Substitutions in a nanobody directed at a bacterial four-helix bundle protein

The target was a bacterial four-helix bundle protein, with the sequence: MPGRKYGDFRDLEVWQQCREIRREIWQLAKTFPNTEKFRLSDQMIRSSRSATDCIAEGYGRYHYQENIQFCRHARGSLFELMNQVDTVLDCGYTNEQYSNKLIDKIQNAIRTLNGYIRYLQNQKESAKQKNSKT

The starting nanobody, numbered sequentially like the target, was: EVQLVESGGGLVQAGGSLRLFCAASGFPVSDYNVAWLRQAPGKRREWVALIQNDDFETYADSVKDRFTISRDNAKNTVSLQMNSLKPEDTAIYFCARRKNFQLDLWGQGTQVTVSS

The two are predicted to dock like this:
């Protein structure tokens, strides 16, 4: 019974990784002082959601080049999030051990995303070669 | 034909243990990352554990120190040892293979029920 695949972006490993980060950021951001509600909390929630949103939107694009560009935007959001985690530590809202584990998860997602981008670039080149036979 | 088949699920009391198995056919399990995921009634599917083709293991925070993923290349299986089980571990457990940056092959799932 082959019915367990979603058949869309939710099957992507990097989407799964970014979804777990997004869930963790939601829980973390709720623990900040109320003065951060429209500042650091808002910024981190937006960055973590943007990563998954961009991956999903890129997947929905027909052309490989469009998908790659959205994946690059997702990567930018993950780097922005990593910087925000460093800010969380500087503000004293978490401890160094927790921050390091979270940064490791974000870095792992960036590595997976880089691999996915390279995979898409290769798929784009293969499609161009097949189409250029005329 | 490539296939993953889960087994070892069942009913267990809280605090008990179970060992799940994921048997691969048609490909060597050692060549791929293999993950365990679970879906509880009324909840979204979630990641549980991953073993990479280089044997690096990662775990969800909710199961860390209670669950252990391992691979037996001779039997072509991946297993999940689950200790100190809680009612919230009740779910259908799936194994899945990563290929081309996608979880492209899934098992049928095995039910785990933890009673209080």
């Amino acid at each position: 019974m082959p019915g367990r695949k979603y058949g869309d972006f939710r099957d992507l490993e990097v989407w799964q990784q970014c979804r777990e980060i997004r869930r963790e950021i939601w829980q973390l951001a709720k623990t900040f002082p109320n003065t951060e509600k429209f500042r650091l909390s808002d910024q981190m929630i937006r960055s973590s959601r943007s990563a998954t949103d961009c991956i999903a939107e890129g997947y929905g694009r027909y052309h490989y080049q469009e998908n790659i560009q959205f994946c690059r935007h997702a990567r930018g959001s993950l780097f922005e999030l990593m910087n925000q985690v460093d800010t969380v530590l500087d503000c004293g809202y978490t401890n160094e051990q927790y921050s390091n584990k979270l940064i490791d998860k974000i870095q792992n997602a960036i590595r997976t995303l880089n691999g996915y981008i390279r995979y898409l670039q290769n798929q784009k080149e293969s499609a161009k070669q097949k189409n250029s036979k005329t | 034909e490539v296939q993953l088949v889960e087994s070892g699920g069942g009913l267990v009391q809280a605090g008990g243990s179970l060992r799940l198995f994921c048997a691969a056919s048609g490909f060597p399990v050692s060549d791929y990352n293999v993950a365990w995921l679970r879906q509880a009634p009324g909840k979204r599917r979630e990641w549980v554990a991953l073993i990479q083709n280089d044997d690096f293991e990662t775990y969800a925070d909710s199961v860390k120190d209670r669950f252990t993923i391992s691979r037996d290349n001779a039997k072509n299986t991946v297993s999940l040892q689950m200790n100190s089980l809680k009612p919230e571990d009740t779910a259908i457990y799936f194994c899945a293979r990563r290929k081309n940056f996608q979880l492209d092959l899934w098992g049928q799932g095995t039910q785990v029920t933890v009673s209080s």

All structures were computed, and every statement about binding rests on prediction rather than measurement.

The first design combined Lys99Asn and Phe101Tyr in CDR3 and was predicted to bind the target more loosely than the starting nanobody. Lys99 had made no steady contact, whereas Phe101 had packed against the target's Gly115, Tyr116 and Tyr119 and shared a backbone hydrogen bond with its Glu13. The variant could not be placed reliably. An added hydroxyl may have suited that site poorly, but the two substitutions were not separated.

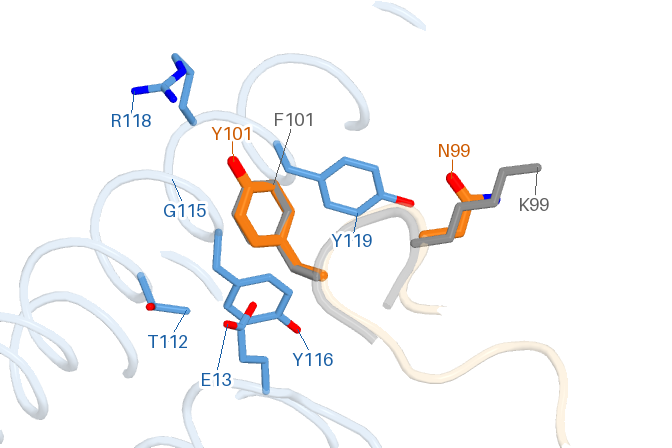
Phe101Tyr and Lys99Asn with target Glu13, Tyr116 and Tyr119, showing old side chains in gray, new ones in orange and target residues in blue. These views use one predicted model apiece and draw its polar contacts as dashes; the text counts only contacts that most of the models share.

The predicted effect of Arg98Thr with Phe101Thr, both in CDR3, was strongly detrimental. Arg98 had formed a salt bridge with target Glu13, and no dependable binding pose emerged for the variant. Threonine offers neither arginine's charge nor phenylalanine's broad nonpolar face, so either substitution could have been responsible.

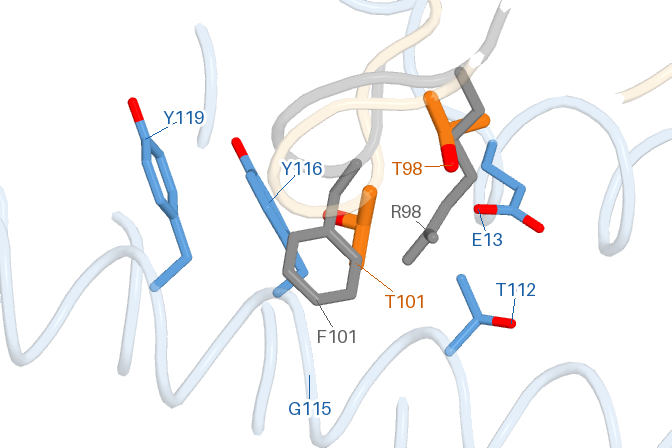
Phe101Thr and Arg98Thr with target Glu13, Tyr116 and Tyr119.

Given Gln52Tyr in CDR2, binding was expected to be greatly diminished. Gln52 had no steady contact to lose, yet the variant had no well-defined position on the target. The contacts did not explain this result.

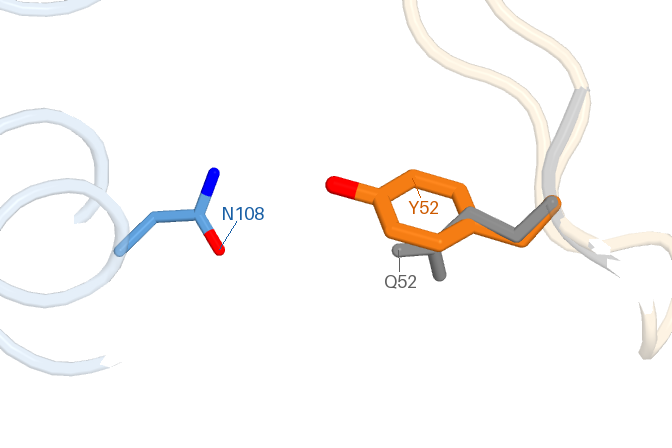
Gln52Tyr, overlaid on the earlier design's pose, with target Asn108.

Phe101Met, Gln102Asp and Asp104Gln in CDR3 likely made a much poorer binder than the starting nanobody. Gln102 had rested against target Leu12, while the binder's Asp104 had only grazed target Lys5. The new pose was uncertain. Plausible costs included losing the ring at position 101 and putting a carboxylate beside the target's leucine and near its Asp11.

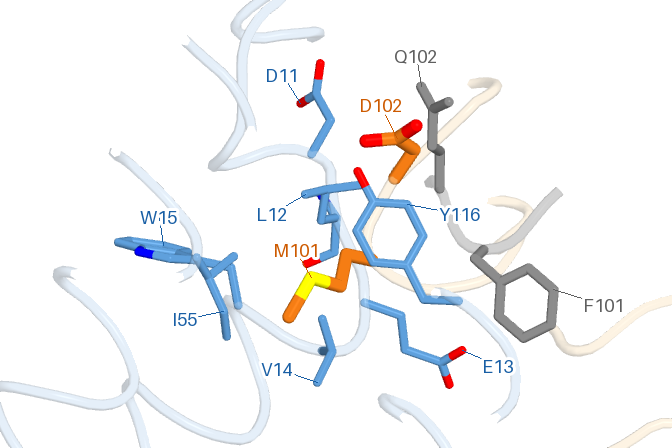
Phe101Met and Gln102Asp, overlaid on the earlier design's pose, with target Asp11, Leu12 and Tyr116.

In terms of predicted binding, Phe101Tyr, Leu103Asn and Asp104Trp made the nanobody far inferior, again without a reliable pose. Leu103 had been hydrogen bonded to target Asp11, backbone to backbone. Such a bond needs no particular side chain but does depend on loop shape, which these CDR3 substitutions may have disturbed. The starting nanobody remained the best design so far.

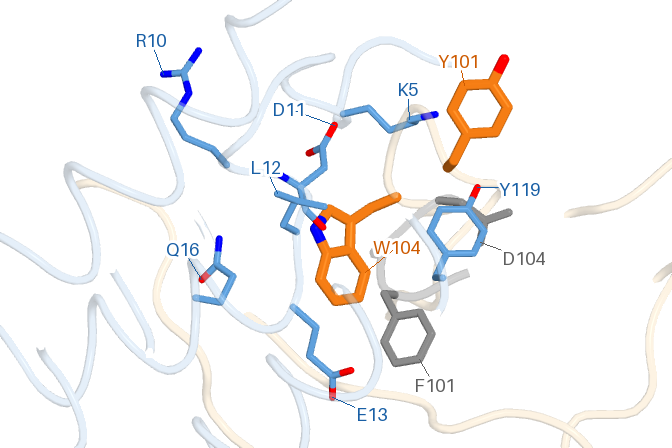
Phe101Tyr and Asp104Trp, overlaid on the earlier design's pose, with target Lys5, Asp11 and Tyr119.

With Arg98Ala alone, the nanobody was predicted to bind much more tightly. Alanine gave up the salt bridge but still packed against target Glu13, which gained a hydrogen bond from the binder's Asn33 in CDR1. The binder's Trp47 now lay against target Glu20, and its Gln52 hydrogen bonded to target Asn108. The binder lost a salt bridge from Asp61 to target Lys105 and a backbone hydrogen bond from Gly107 to target Arg4.

The long arginine may have kept the neighboring binder surface from settling onto the target's helices. Because its charge proved dispensable, the earlier loss with Arg98Thr and Phe101Thr more plausibly arose from position 101, or from threonine's branched shape. The Ala98 design became the best so far.

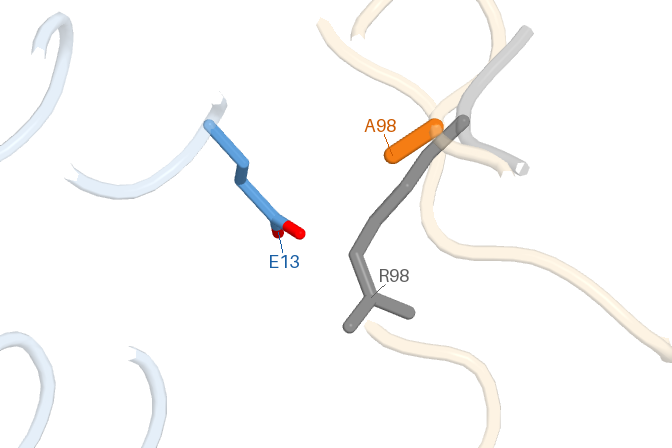
Arg98Ala with target Glu13.

Gln52Tyr was next made on the Ala98 background, where its expected effect on affinity was detrimental. Tyrosine reached target Gln17 with a hydrogen bond, but only packed against Asn108, to which glutamine had been hydrogen bonded. A new backbone hydrogen bond from the binder's Asp104 to target Lys5 apparently did not compensate, and the substitution was not retained.

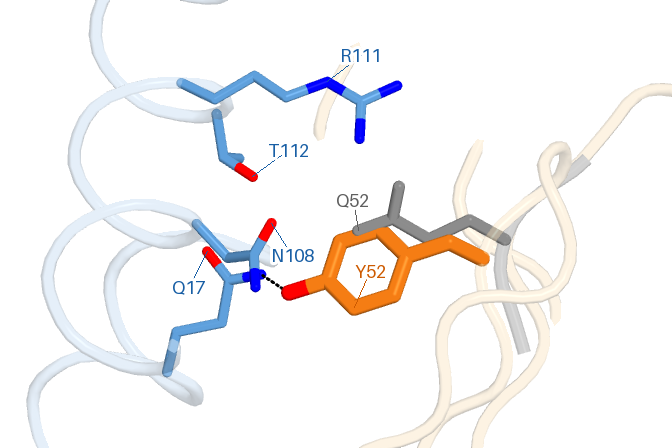
Gln52Tyr with target Gln17 and Asn108.

Given Leu50His, Gln52Tyr and Asn53Thr together in CDR2, the model expected improved binding over the best design so far. Leu50 had only brushed target Glu13 and Gln17, whereas His50 hydrogen bonded to Glu13. Tyr52 now hydrogen bonded to both Gln17 and Asn108, linking two target helices. Position 53 made no steady contact before or after. The binder's Asp61 regained its salt bridge with target Lys105, although backbone hydrogen bonds to target Lys105 and Glu20 were lost.

Since Tyr52 alone had been unfavorable, its value evidently depended on the accompanying substitutions. Histidine, a polar partner for a carboxylate, was the likelier contributor, though it was not separated from Thr53. All three were carried forward.

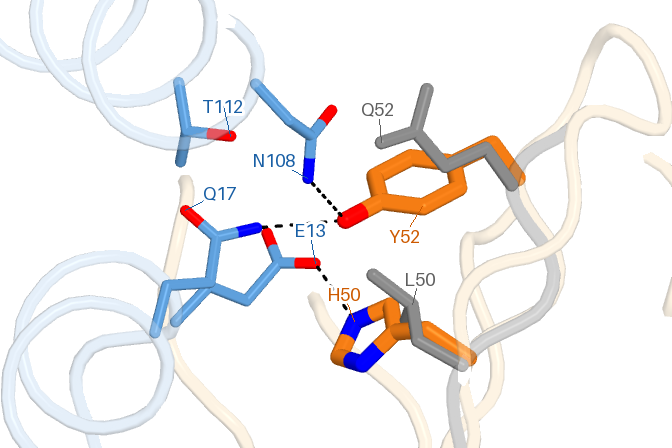
Gln52Tyr and Leu50His with target Glu13, Gln17 and Asn108.

His50Leu and Thr58Asn in CDR2 likely gave a much poorer binder than the best design so far. The restored leucine could not hydrogen bond to target Glu13, and the binder's Tyr52 lost its bond to target Asn108. Asn58, like the threonine before it, made only marginal contact. Both modelled interfaces pairing Leu50 with Tyr52 thus lacked that Asn108 bond, suggesting that His50 helped position the tyrosine.

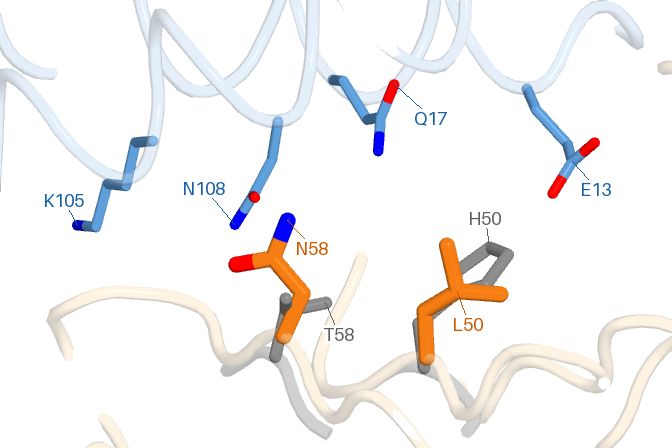
His50Leu and Thr58Asn with target Glu13, Gln17, Lys105 and Asn108.

In terms of binding the target, Asn100Ile, Phe101Ser and Gln102Asn presumably made the nanobody far inferior. The original CDR3 residues had covered target Tyr119, Tyr116, Gly115 and Leu12, and the variant found no convincing pose. Serine would leave most of the phenylalanine's site unfilled, although its neighbors may also have contributed.

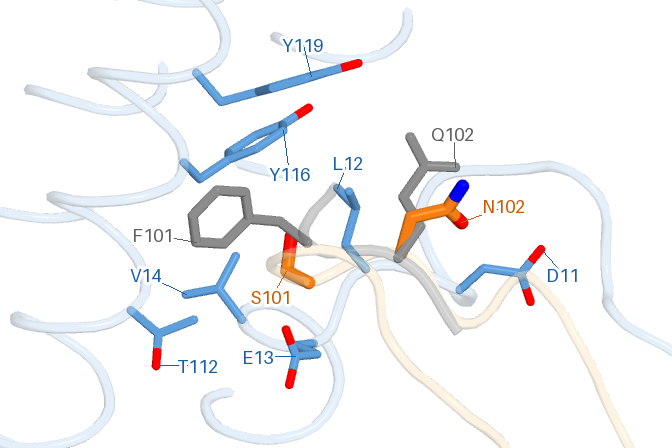
Phe101Ser and Gln102Asn, overlaid on the earlier design's pose, with target Leu12, Tyr116 and Tyr119.

The design carrying His50Leu and Asn100Pro was predicted to bind much more loosely. It removed the histidine that had bonded to target Glu13 and the asparagine that had lain against target Tyr119, and its placement was uncertain. Proline restricts the backbone and could have distorted CDR3 immediately before Phe101.

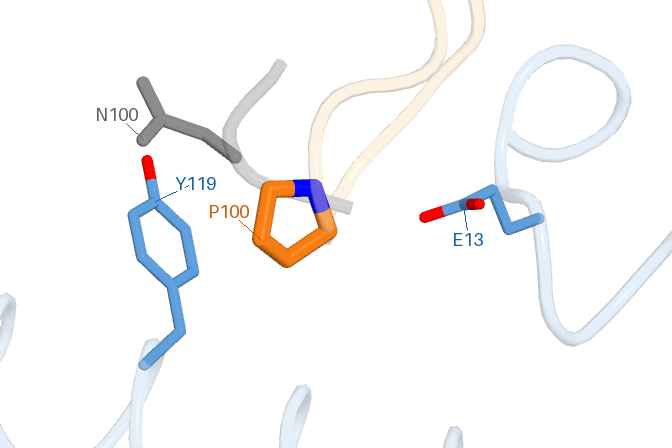
Asn100Pro, overlaid on the earlier design's pose, with target Glu13 and Tyr119.

The computed effect of Tyr52His with Asn100Val was strongly detrimental. His52 kept a hydrogen bond to target Asn108 but made none to Gln17, perhaps because it was too short to span both. Val100 still packed against target Tyr119. In the binder's framework, Asp61 lost its salt bridge with target Lys105, while Asp65 gained one with target Lys101. The missing Gln17 bond was a plausible cause, but a cost from valine could not be excluded.

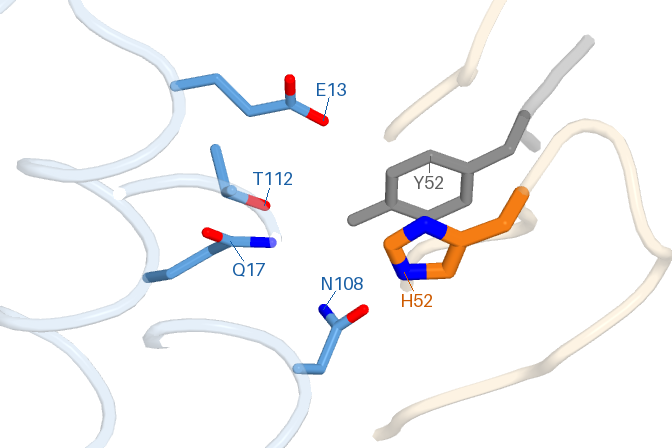
Tyr52His with target Gln17 and Asn108.

Given His50Leu, Phe56Ser and Asn100Pro, greatly diminished binding was expected, and no trustworthy pose was obtained. Phe56 in CDR2 had only skimmed target Asn108 and Arg111. The other two substitutions had already fared similarly without it, so this design revealed little about position 56.

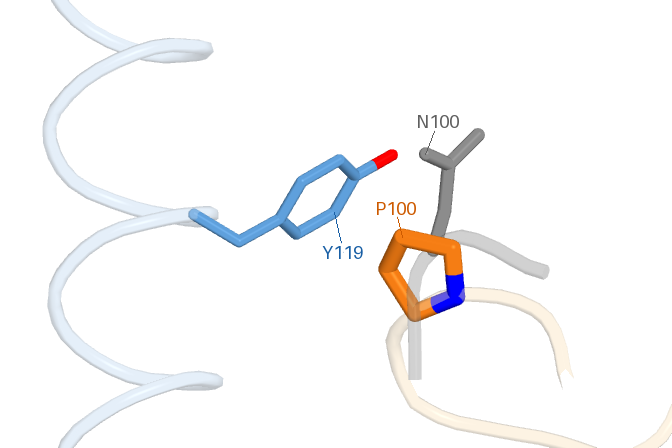
Asn100Pro, overlaid on the earlier design's pose, with target Tyr119.

Asn33Tyr in CDR1 and Leu103Val in CDR3 likely produced a much poorer binder, whose orientation was unresolved. Asn33 had hydrogen bonded to target Glu13, and the Leu103 backbone to target Asp11. A bulky tyrosine may have crowded Glu13, or the branched valine may have altered the loop. The design with His50, Tyr52, Thr53 and Ala98 remained the best so far.

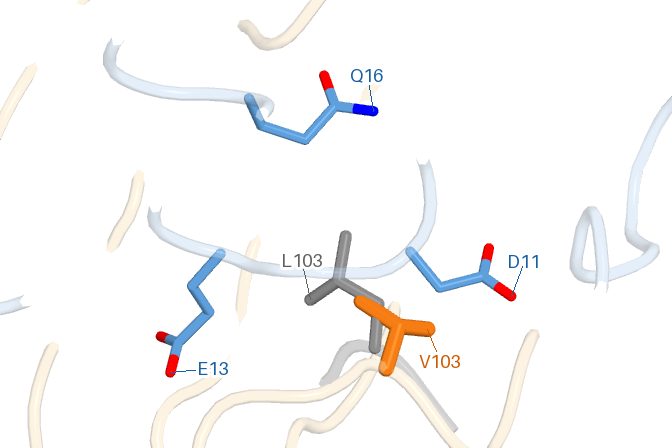
Leu103Val, overlaid on the earlier design's pose, with target Asp11, Glu13 and Gln16.

For predicted binding, Pro28Thr in CDR1 and Thr58Arg in CDR2 made the nanobody superior to the best design so far. Position 28 had no steady contact in either form. Thr58 had scarcely reached target Asn108, whereas the longer arginine packed against it and formed a salt bridge with the target's Asp104. These contacts probably outweighed the nearby like charge of target Arg111 and the lost packing of binder Lys64 against target Lys101, although Thr28 was not tested separately. Both substitutions were kept.

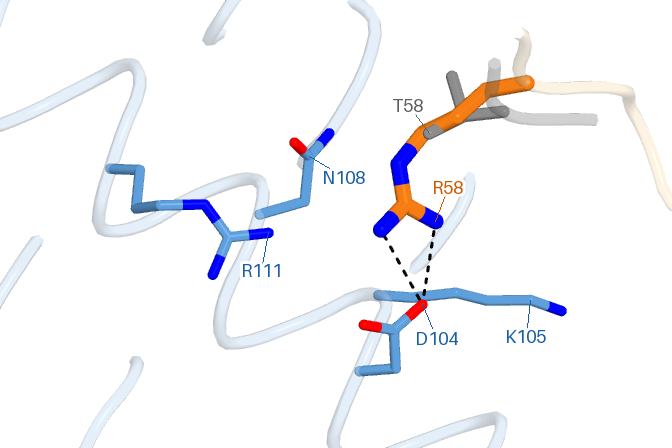
Thr58Arg with target Asp104, Asn108 and Arg111.

This design was the best overall, with a confidently modelled interface and far stronger predicted binding than the starting nanobody. It carried Pro28Thr, Leu50His, Gln52Tyr, Asn53Thr, Thr58Arg and Arg98Ala, giving the sequence: EVQLVESGGGLVQAGGSLRLFCAASGFTVSDYNVAWLRQAPGKRREWVAHIYTDDFERYADSVKDRFTISRDNAKNTVSLQMNSLKPEDTAIYFCARAKNFQLDLWGQGTQVTVSS

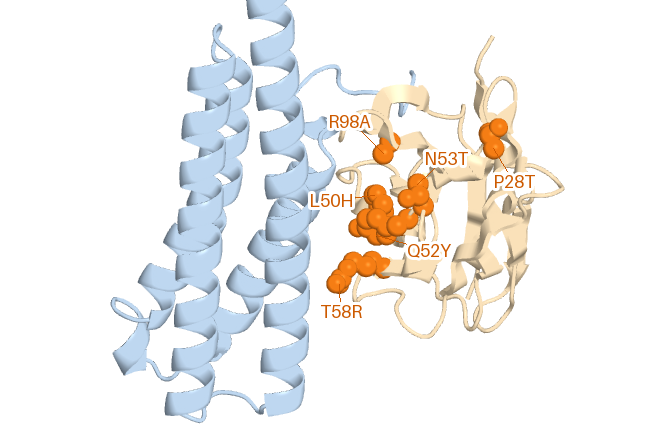
The whole final complex, with the target in pale blue, the binder in pale orange and side chains that differ from the start as orange spheres.

The predictions favored a binder that surrounded target Glu13 with compact residues: alanine at position 98 for packing, and Asn33 and His50 for hydrogen bonds. They favored Tyr52 to span target Gln17 and Asn108, but only in the company of His50 and Thr53, and a long, positive side chain at position 58 to reach target Asp104. In CDR3 they favored keeping Asn100 through Leu103, with the Phe101 ring against target Gly115, Tyr116 and Tyr119 and backbone hydrogen bonds to target Asp11 and Glu13. The binder's framework also contributed, with Glu46 and Asp61 pairing with target Arg23 and Lys105, and Arg45 and Trp106 lying against the target's N-terminal loop, though none of these was varied.

The predictions disfavored arginine at position 98 despite its salt bridge, and leucine at position 50 beside Tyr52. They also disfavored every design that altered positions 100 to 103, although those substitutions always came in combination and their individual costs remained unknown.